# Reworking an antibody interface on YtrA

The surface this antibody Fv covered was mostly helical, with a short loop near the target's N-terminus and charged side chains scattered among leucines and isoleucines. It belongs to YtrA, a helix-turn-helix transcriptional repressor from Oceanivirga.

Target sequence: MEFNNKSPIYIQIVDEIIDDIIKKKYVAGEKMISIRDLAVKYTINQNTAMKCLKELELLGIIENRRGIGYFLTEDSKKISSLKKEKVKTSIKNFIKDMSVAGFTKDEIIELIEKEYE

Starting design: VH: DVQLQESGPSLVKPSQTLSLTCSVTGDSIENGQGSWIRKFPGNRLEYMGYVIIYSLAVYNPSLKSRISITRDTSKNQYYLDLNSVTTEDTATYYCANVDNDYWGQGTLVTVSA VL: DIVLTQSPATLSVTPGNSVSLSCRASQSVGTELHWYQQKSHESPRLLIKAASTLESGIPSRFSGSGSGTDFTLSINSVETEDFGMYFCQQLDVPPQTFGGGTKLEIK

Predicted structure:
């Protein structure tokens, strides 16, 4: 993965992990990627990787089981909320892009309906 | 040239909710971090918490039952809500971006009967 | 929470002399420590990030050093605009915490 320079690296990695969770690459209560494997995957130092997992724990997305590692939360309401927020963000960005391109709300709706045909 | 500006009431009564807005210009907040920090009389600073993508937030445990930090990317704003305030919440409130290299000018909020 | 202890609380100095301000953490924070200056009626201004990296636009008379638990902000040849409050902040272990500040004043 290549990081952009407009967002903190930890936020970009957190977003990637959220994508993996939403795509069901992890099941509820499953063991998360280790600090070492995360550092290798994203080509970051282990301190940065540890901070990413700590951030996810503080956010309530993963849980630390002392001596074993991090596990995806069993809280399905938390995961559902993440999915809803990510979908909402995608819709807002799509609407913004179409408005910049000069499409009206009615034109956007019509185009969306045609794609479902 | 990122600029942040706090706005909201300067006087709040005890037991009410303190609500502040941080307006950001010069860059989008979509992939950023918005932080709230307050300075008490006597120059003590307290980091209150922050919000990032998907309205995910982390709060100082000392405030966790009373605090909400949110954002609206369409308005390019961050928000602070602090419930059930007391006179001990009297402080100057600042918002700051990621890395804390730019701060708003601060807004003094007095909690008084 | 990590406690940051700044010393001295007040430092009186004649312009042109050099000073050092101390920040000690209750446990290691690696190099995740920032230094701020705050003048009366102003917002804090970031001087040094990550213990030793001088922020853009900050005069080179400011420098930072240290890691782990002991950190120092140094000001070579203090100028009259340097008087004010100085705070350290750790960003390693949530919640982020600040020191109590050092007031730099004219002797």
């Amino acid at each position: 993965m290549e990081f952009n320079n407009k967002s903190p690296i930890y936020i970009q990695i957190v977003d990637e992990i959220i994508d993996d969770i939403i795509k069901k690459k992890y099941v509820a209560g499953e063991k998360m990627i280790s600090i070492r494997d995360l550092a290798v995957k994203y080509t970051i130092n282990q301190n940065t990787a540890m901070k990413c997992l700590k951030e996810l724990e503080l956010l309530g997305i993963i849980e630390n089981r002392r001596g074993i590692g991090y596990f995806l939360t069993e809280d399905s309401k938390k995961i559902s909320s993440l999915k809803k927020e990510k979908v909402k963000t995608s819709i807002k960005n799509f609407i913004k892009d179409m408005s910049v391109a000069g499409f009206t709300k009615d034109e956007i709706i019509e185009l969306i309906e045609k794609e479902y045909e | 040239d990122v600029q942040l500006q706090e706005s909201g009431p300067s006087l709040v009564k005890p037991s009410q909710t303190l609500s502040l807005t941080c307006s950001v210009t010069g860059d989008s907040i979509e992939n950023g971090q918005g932080s709230w920090i307050r300075k008490f009389p006597g120059n003590r600073l307290e980091y209150m918490g922050y919000v990032i993508i998907y309205s995910l937030a982390v709060y100082n445990p000392s405030l966790k039952s009373r605090i909400s930090i949110t954002r609206d990317t369409s308005k390019n704003q961050y928000y602070l809500d602090l419930n059930s305030v007391t006179t001990e919440d009297t402080a100057t409130y600042y918002c700051a971006n990621v890395d804390n290299d730019y701060w708003g000018q601060g807004t003094l909020v007095t909690v008084s009967a | 929470d990590i406690v940051l202890t700044q010393s001295p609380a007040t430092l009186s100095v004649t312009p042109g002399n050099s000073v050092s301000l101390s920040c000690r953490a209750s446990q290691s924070v690696g190099t995740e420590l920032h230094w701020y200056q705050q003048k009366s009626h102003e917002s804090p201004r970031l001087l040094i990030k990550a213990a030793s990296t001088l922020e853009s636009g900050i005069p080179s008379r400011f420098s930072g050093s240290g890691s782990g638990t002991d950190f120092t902000l140094s000001i070579n040849s203090v100028e009259t605009e340097d008087f004010g409050m100085y705070f350290c902040q750790q960003l390693d272990v949530p919640p982020q915490t600040f020191g109590g500040g050092t007031k730099l004043e004219i002797k």

All structures here were modeled, and every binding outcome is a prediction drawn from them, with nothing measured. Each variant was built on the best design so far, called the reference. Binder residues carry VH or VL and are numbered sequentially along each chain, without an antibody numbering scheme.

## 1. VH N31→Y

Binding was modeled for VH N31→Y, which neither helped nor hurt appreciably. In CDR-H1, the asparagine had made a backbone hydrogen bond with target S7. The tyrosine rested against S7 and reached target D15 with a hydrogen bond, while VH Y50 settled against target E55. Trading one hydrogen bond for another may have left little net gain. The starting design remained the reference.

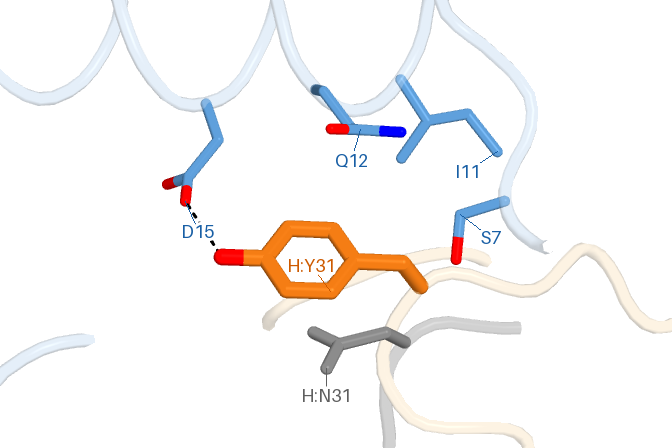
VH N31→Y beside target S7, I11, Q12 and D15, with the old side chain gray, the new one orange and target residues blue. These views use one predicted model apiece and draw its polar contacts as dashes; the discussion ignores those that don't recur across predictions.

## 2. VH Q33→K

VH Q33→K appeared to improve predicted binding. The lysine, also in CDR-H1, kept the glutamine's hydrogen bond to target Y10 and added a salt bridge with target E55. VH Y50 and I52 gained packing against E55, and the isoleucine also met target L59. Pairing a positive charge with that glutamate probably outweighed two losses: the VH N31 backbone bond to target S7 and the VH V58 contact with target L58. This variant became the reference.

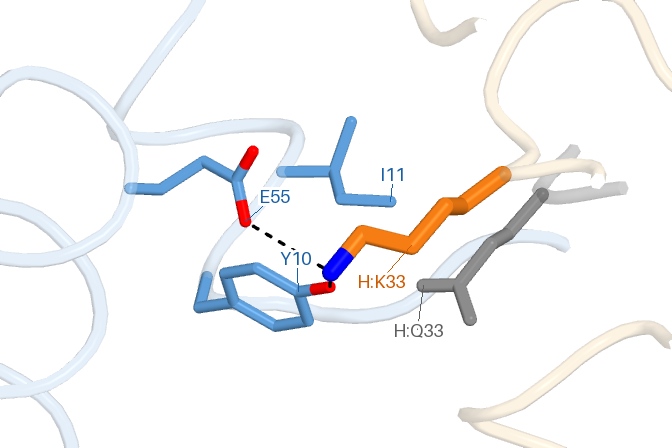
VH Q33→K with target Y10, I11 and E55.

## 3. VH D99→G

With VH D99→G, engagement with the target was predicted to be impaired. In the reference, this CDR-H3 aspartate hydrogen-bonded to target Y10 and formed a salt bridge with target K51. Glycine had no side chain to offer either partner, which likely explains the drop. The aspartate stayed.

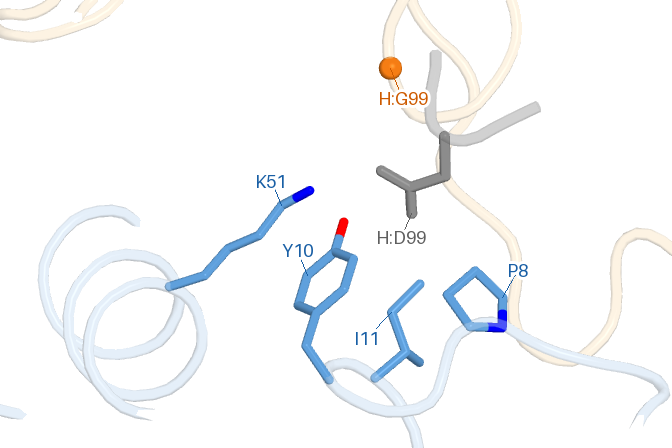
VH D99→G with target P8, Y10, I11 and K51.

## 4. VH D99→N

The binder bearing VH D99→N underperformed the reference in the model. Asparagine is close to aspartate in size but uncharged, and it held neither target Y10 nor K51. A salt bridge between VL D92 and target K54 also disappeared, along with some packing against target S7 and I11. The position seemed to need charge as well as shape, and the replacement was dropped.

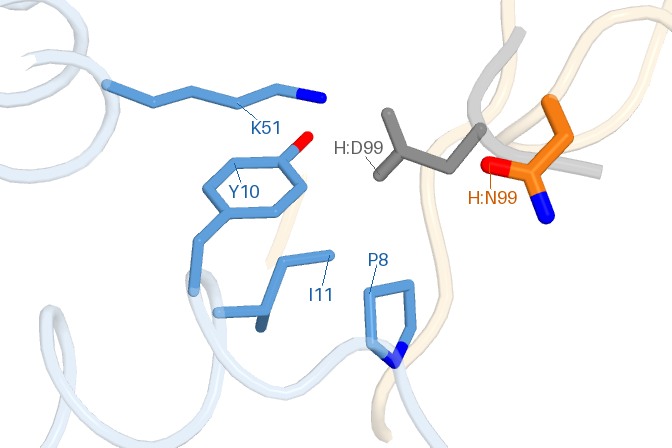
VH D99→N with target P8, Y10, I11 and K51.

## 5. VH N31→A, VH Y50→F and VL L91→I

The variant carrying VH N31→A, VH Y50→F and VL L91→I was predicted to engage the target less tightly than the reference. The alanine still lay against target S7, and the CDR-L3 isoleucine only grazed target K54, as the leucine had.

In CDR-H2, phenylalanine lacked the hydroxyl that had bonded to target E55, and its ring met target L58 and L59 instead. VH D99 also lost its hydrogen bond to target Y10. The missing hydroxyl is a plausible cause, but the three replacements were not separated. None was kept.

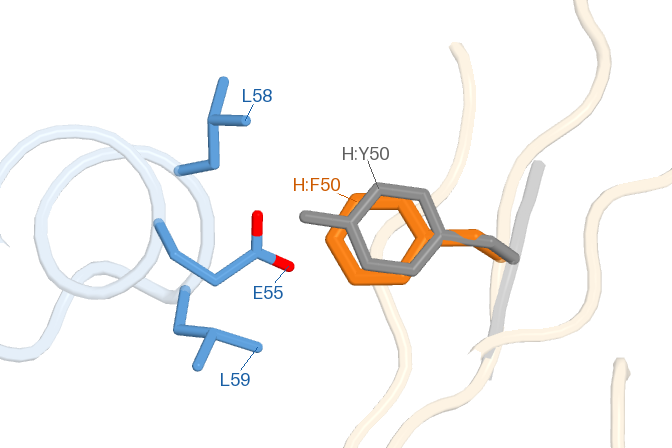
VH Y50→F with target E55, L58 and L59.

## 6. VL Q96→R

My read on VL Q96→R was a probable loss in predicted affinity. The CDR-L3 glutamine had only brushed target L58, and the arginine found no lasting partner. VH V58 regained its contact with L58, but the salt bridge from VH D99 to target K51 disappeared. The extra positive charge may have disturbed that pairing indirectly. The reference was unchanged.

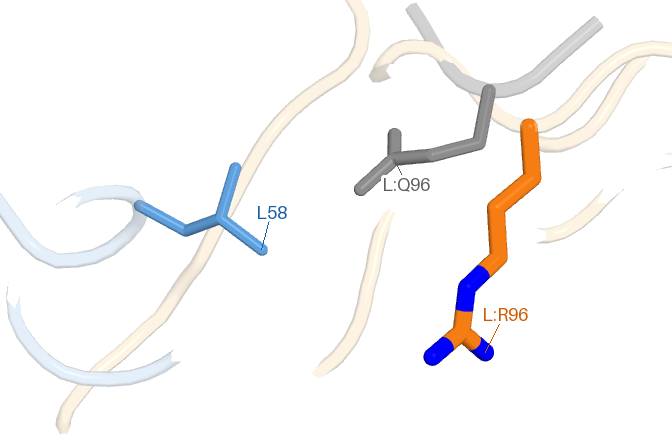
VL Q96→R with target L58.

## 7. VH G32→W

Binding was computed for VH G32→W, which made little difference. The CDR-H1 glycine had lightly touched target I11, and tryptophan, for all its bulk, made no stable contact. Elsewhere, VH K33 gained packing against target Y10 and VH V58 against target L58, perhaps offsetting the loss of the VH D99 salt bridge to target K51. Losing that bridge was therefore not always costly overall. Glycine stayed in the reference.

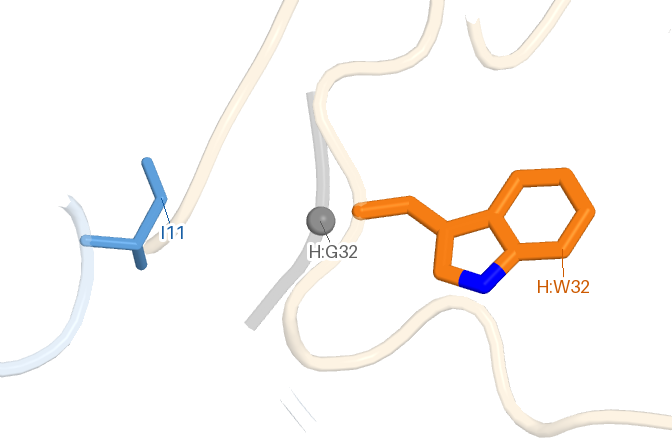
VH G32→W with target I11.

## 8. VH D27→H, VH G32→L and VH D99→G

Together, VH D27→H, G32→L and D99→G appeared to impair modeled binding. In CDR-H1, the histidine turned a marginal contact with target K6 into packing and a hydrogen bond to its backbone, while the leucine only skimmed target K6 and P8. Glycine at VH 99 again gave up target Y10 and K51. Since that replacement had hurt alone, it was the likeliest culprit. All three were discarded.

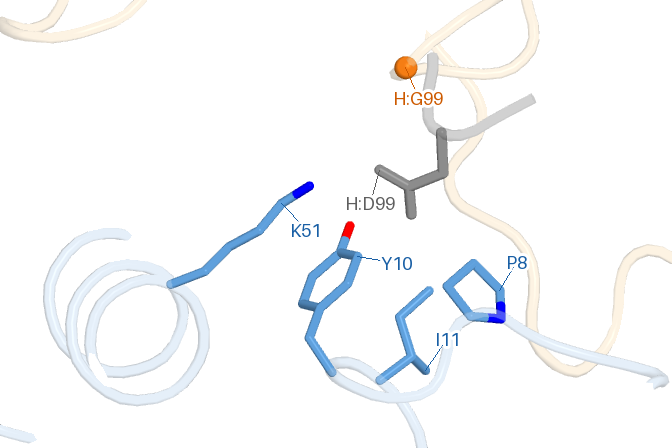
VH D99→G with target P8, Y10, I11 and K51.

## 9. VH Y50→N

With VH Y50→N, engagement was expected to weaken. The tyrosine had both leaned on target E55 and hydrogen-bonded to it, whereas asparagine made no persistent target contact. Although polar, it was probably too short to span the gap. New contacts from VH L56 to target E85 and VH V58 to target L58 did not make up the difference, so the tyrosine stayed.

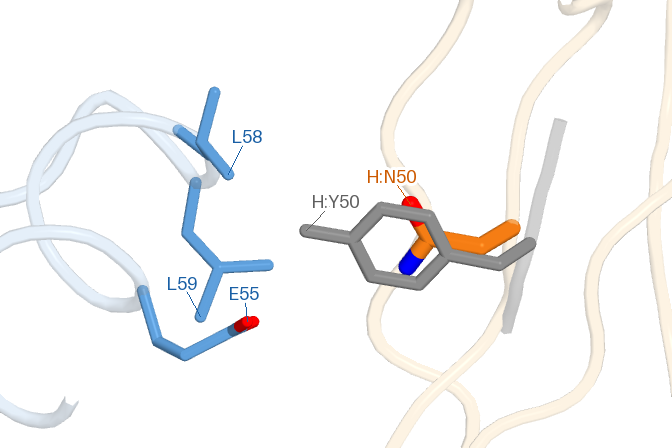
VH Y50→N with target E55, L58 and L59.

## 10. VH N31→Y

The binder bearing VH N31→Y outperformed the reference in this prediction. Where asparagine had only rested against target S7, tyrosine lay across target S7, I11, Q12 and D15 and hydrogen-bonded to D15. VH V58 also recovered target L58.

The same replacement had been neutral in variant 1, before VH K33 was present. Now the asparagine had no backbone hydrogen bond left to lose and the ring covered more surface, which may explain the difference. This variant became the reference.

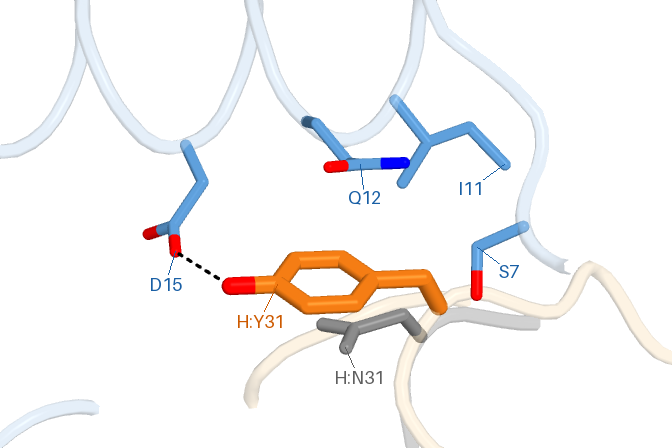
VH N31→Y with target S7, I11, Q12 and D15.

## 11. VH D99→L

The variant with VH D99→L was computed to hold the target less tightly than the reference. Leucine lost the salt bridge to target K51 and established nothing in its place, while VH I52 slipped off target I11. Like glycine and asparagine, a hydrophobic side chain apparently could not stand in for the carboxylate. The aspartate was retained.

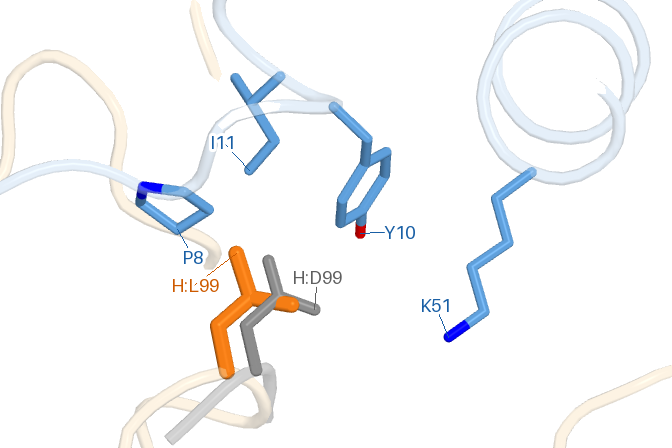
VH D99→L with target P8, Y10, I11 and K51.

## 12. VH V98→L

My read on VH V98→L was probably no real difference in predicted affinity. Neither valine nor leucine kept a steady hold on the target in this background, even though the next residue in CDR-H3 was so sensitive. The extra carbon seemed to have nothing to work on, and valine stayed.

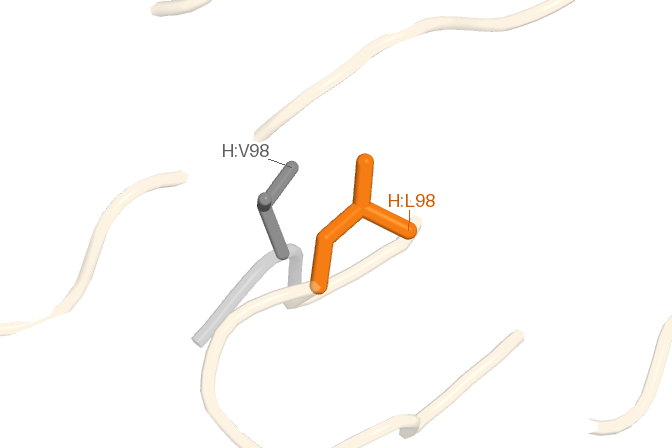
VH V98→L, with no target residue close enough to be drawn.

## 13. VL V93→S

Binding was modeled for VL V93→S, which left it about where it was. This CDR-L3 position had no consistent target partner with either side chain, which probably explains why a polar residue was tolerated. VH Y31 lost its contact with target S7, and VH V58 with target L58, at no evident cost. The reference stood.

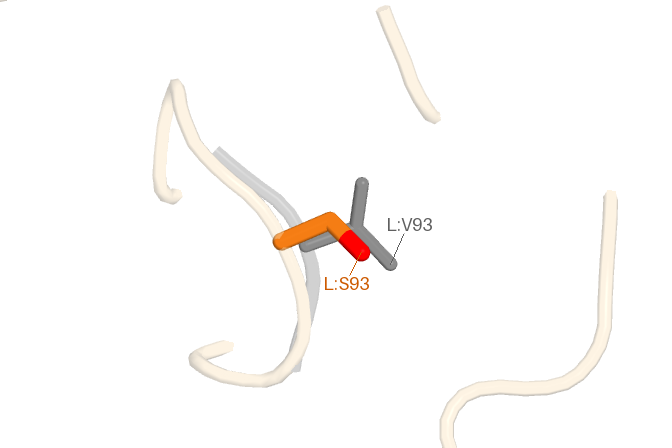
VL V93→S, with no target residue near enough to show.

## 14. VH G32→Q, VL L91→D and VL P94→F

The combination of VH G32→Q, VL L91→D and VL P94→F appeared to improve predicted binding. Where glycine had grazed target I11, glutamine hydrogen-bonded to the backbone of target K6. Loops often leave backbone groups free for such bonds. In CDR-L3, phenylalanine took over the proline's contact with target L58, and the aspartate, like the leucine before it, had no steady partner.

VH E30 also gained a hydrogen bond to target N93, while VH Y31 let go of target S7 and Q12. The new hydrogen bonds or the larger hydrophobic ring could have helped, but no single replacement can be credited. All three entered the reference.

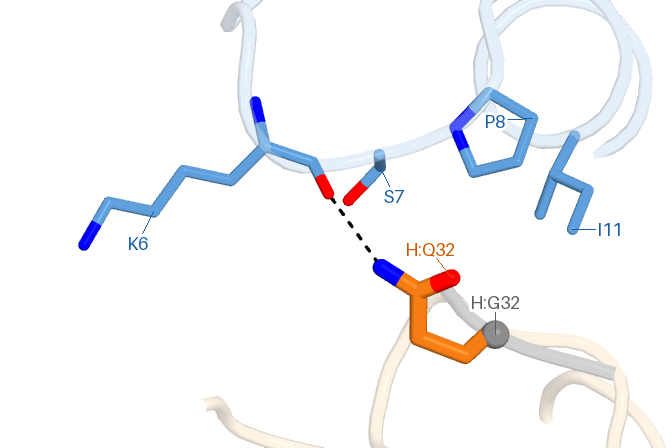
VH G32→Q with target K6, S7, P8 and I11.

## 15. VH L56→I

With VH L56→I, engagement was predicted to be roughly preserved. The CDR-H2 leucine had touched target L59 and L82, and isoleucine kept only L59. VH Y54 picked up L82 while losing target T89, so the packing seemed to be redistributed without net benefit. Leucine stayed.

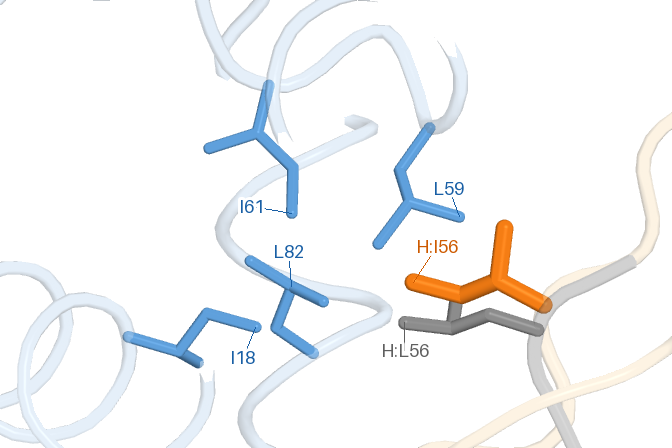
VH L56→I with target I18, L59, I61 and L82.

## The final design

Variant 14 was the best overall and was predicted to bind far better than the start. It carried VH N31→Y, G32→Q and Q33→K, together with VL L91→D and P94→F.

Final sequence: VH: DVQLQESGPSLVKPSQTLSLTCSVTGDSIEYQKGSWIRKFPGNRLEYMGYVIIYSLAVYNPSLKSRISITRDTSKNQYYLDLNSVTTEDTATYYCANVDNDYWGQGTLVTVSA VL: DIVLTQSPATLSVTPGNSVSLSCRASQSVGTELHWYQQKSHESPRLLIKAASTLESGIPSRFSGSGSGTDFTLSINSVETEDFGMYFCQQDDVFPQTFGGGTKLEIK

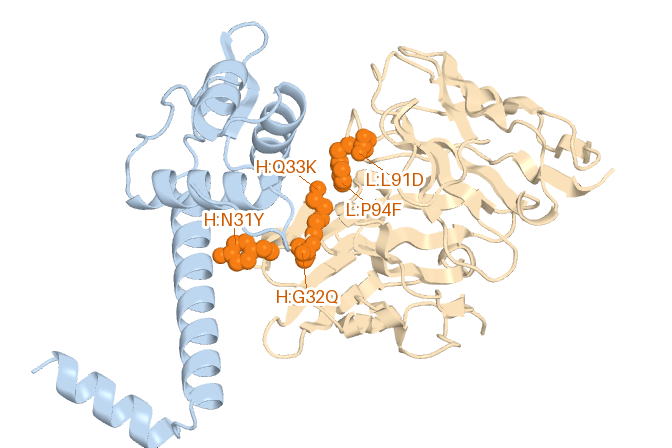
The final complex, with the target pale blue, the binder pale orange and side chains that differ from the start as orange spheres.

## What YtrA wants from a binder

The predictions favored complementary charges: lysine at VH 33 for target E55 and aspartate at VH 99 for target K51, both also hydrogen-bonding to target Y10. They favored tyrosine where one side chain could both pack and bond to a carboxylate, at VH 50 facing target E55 and, once VH K33 was present, at VH 31 facing target D15.

VH I52, I53, Y54, L56 and V58 supplied much of the modeled packing, and VL D92 paired with target K54, though of these only VH 56 was varied. Glutamine at VH 32 and phenylalanine at VL 94 were favored only as a set with VL D91.

The predictions argued against removing the charge at VH 99, shortening VH 50 to asparagine or placing arginine at VL 96. Added bulk that found no target partner, as with VH W32 or VH L98, brought no predicted gain.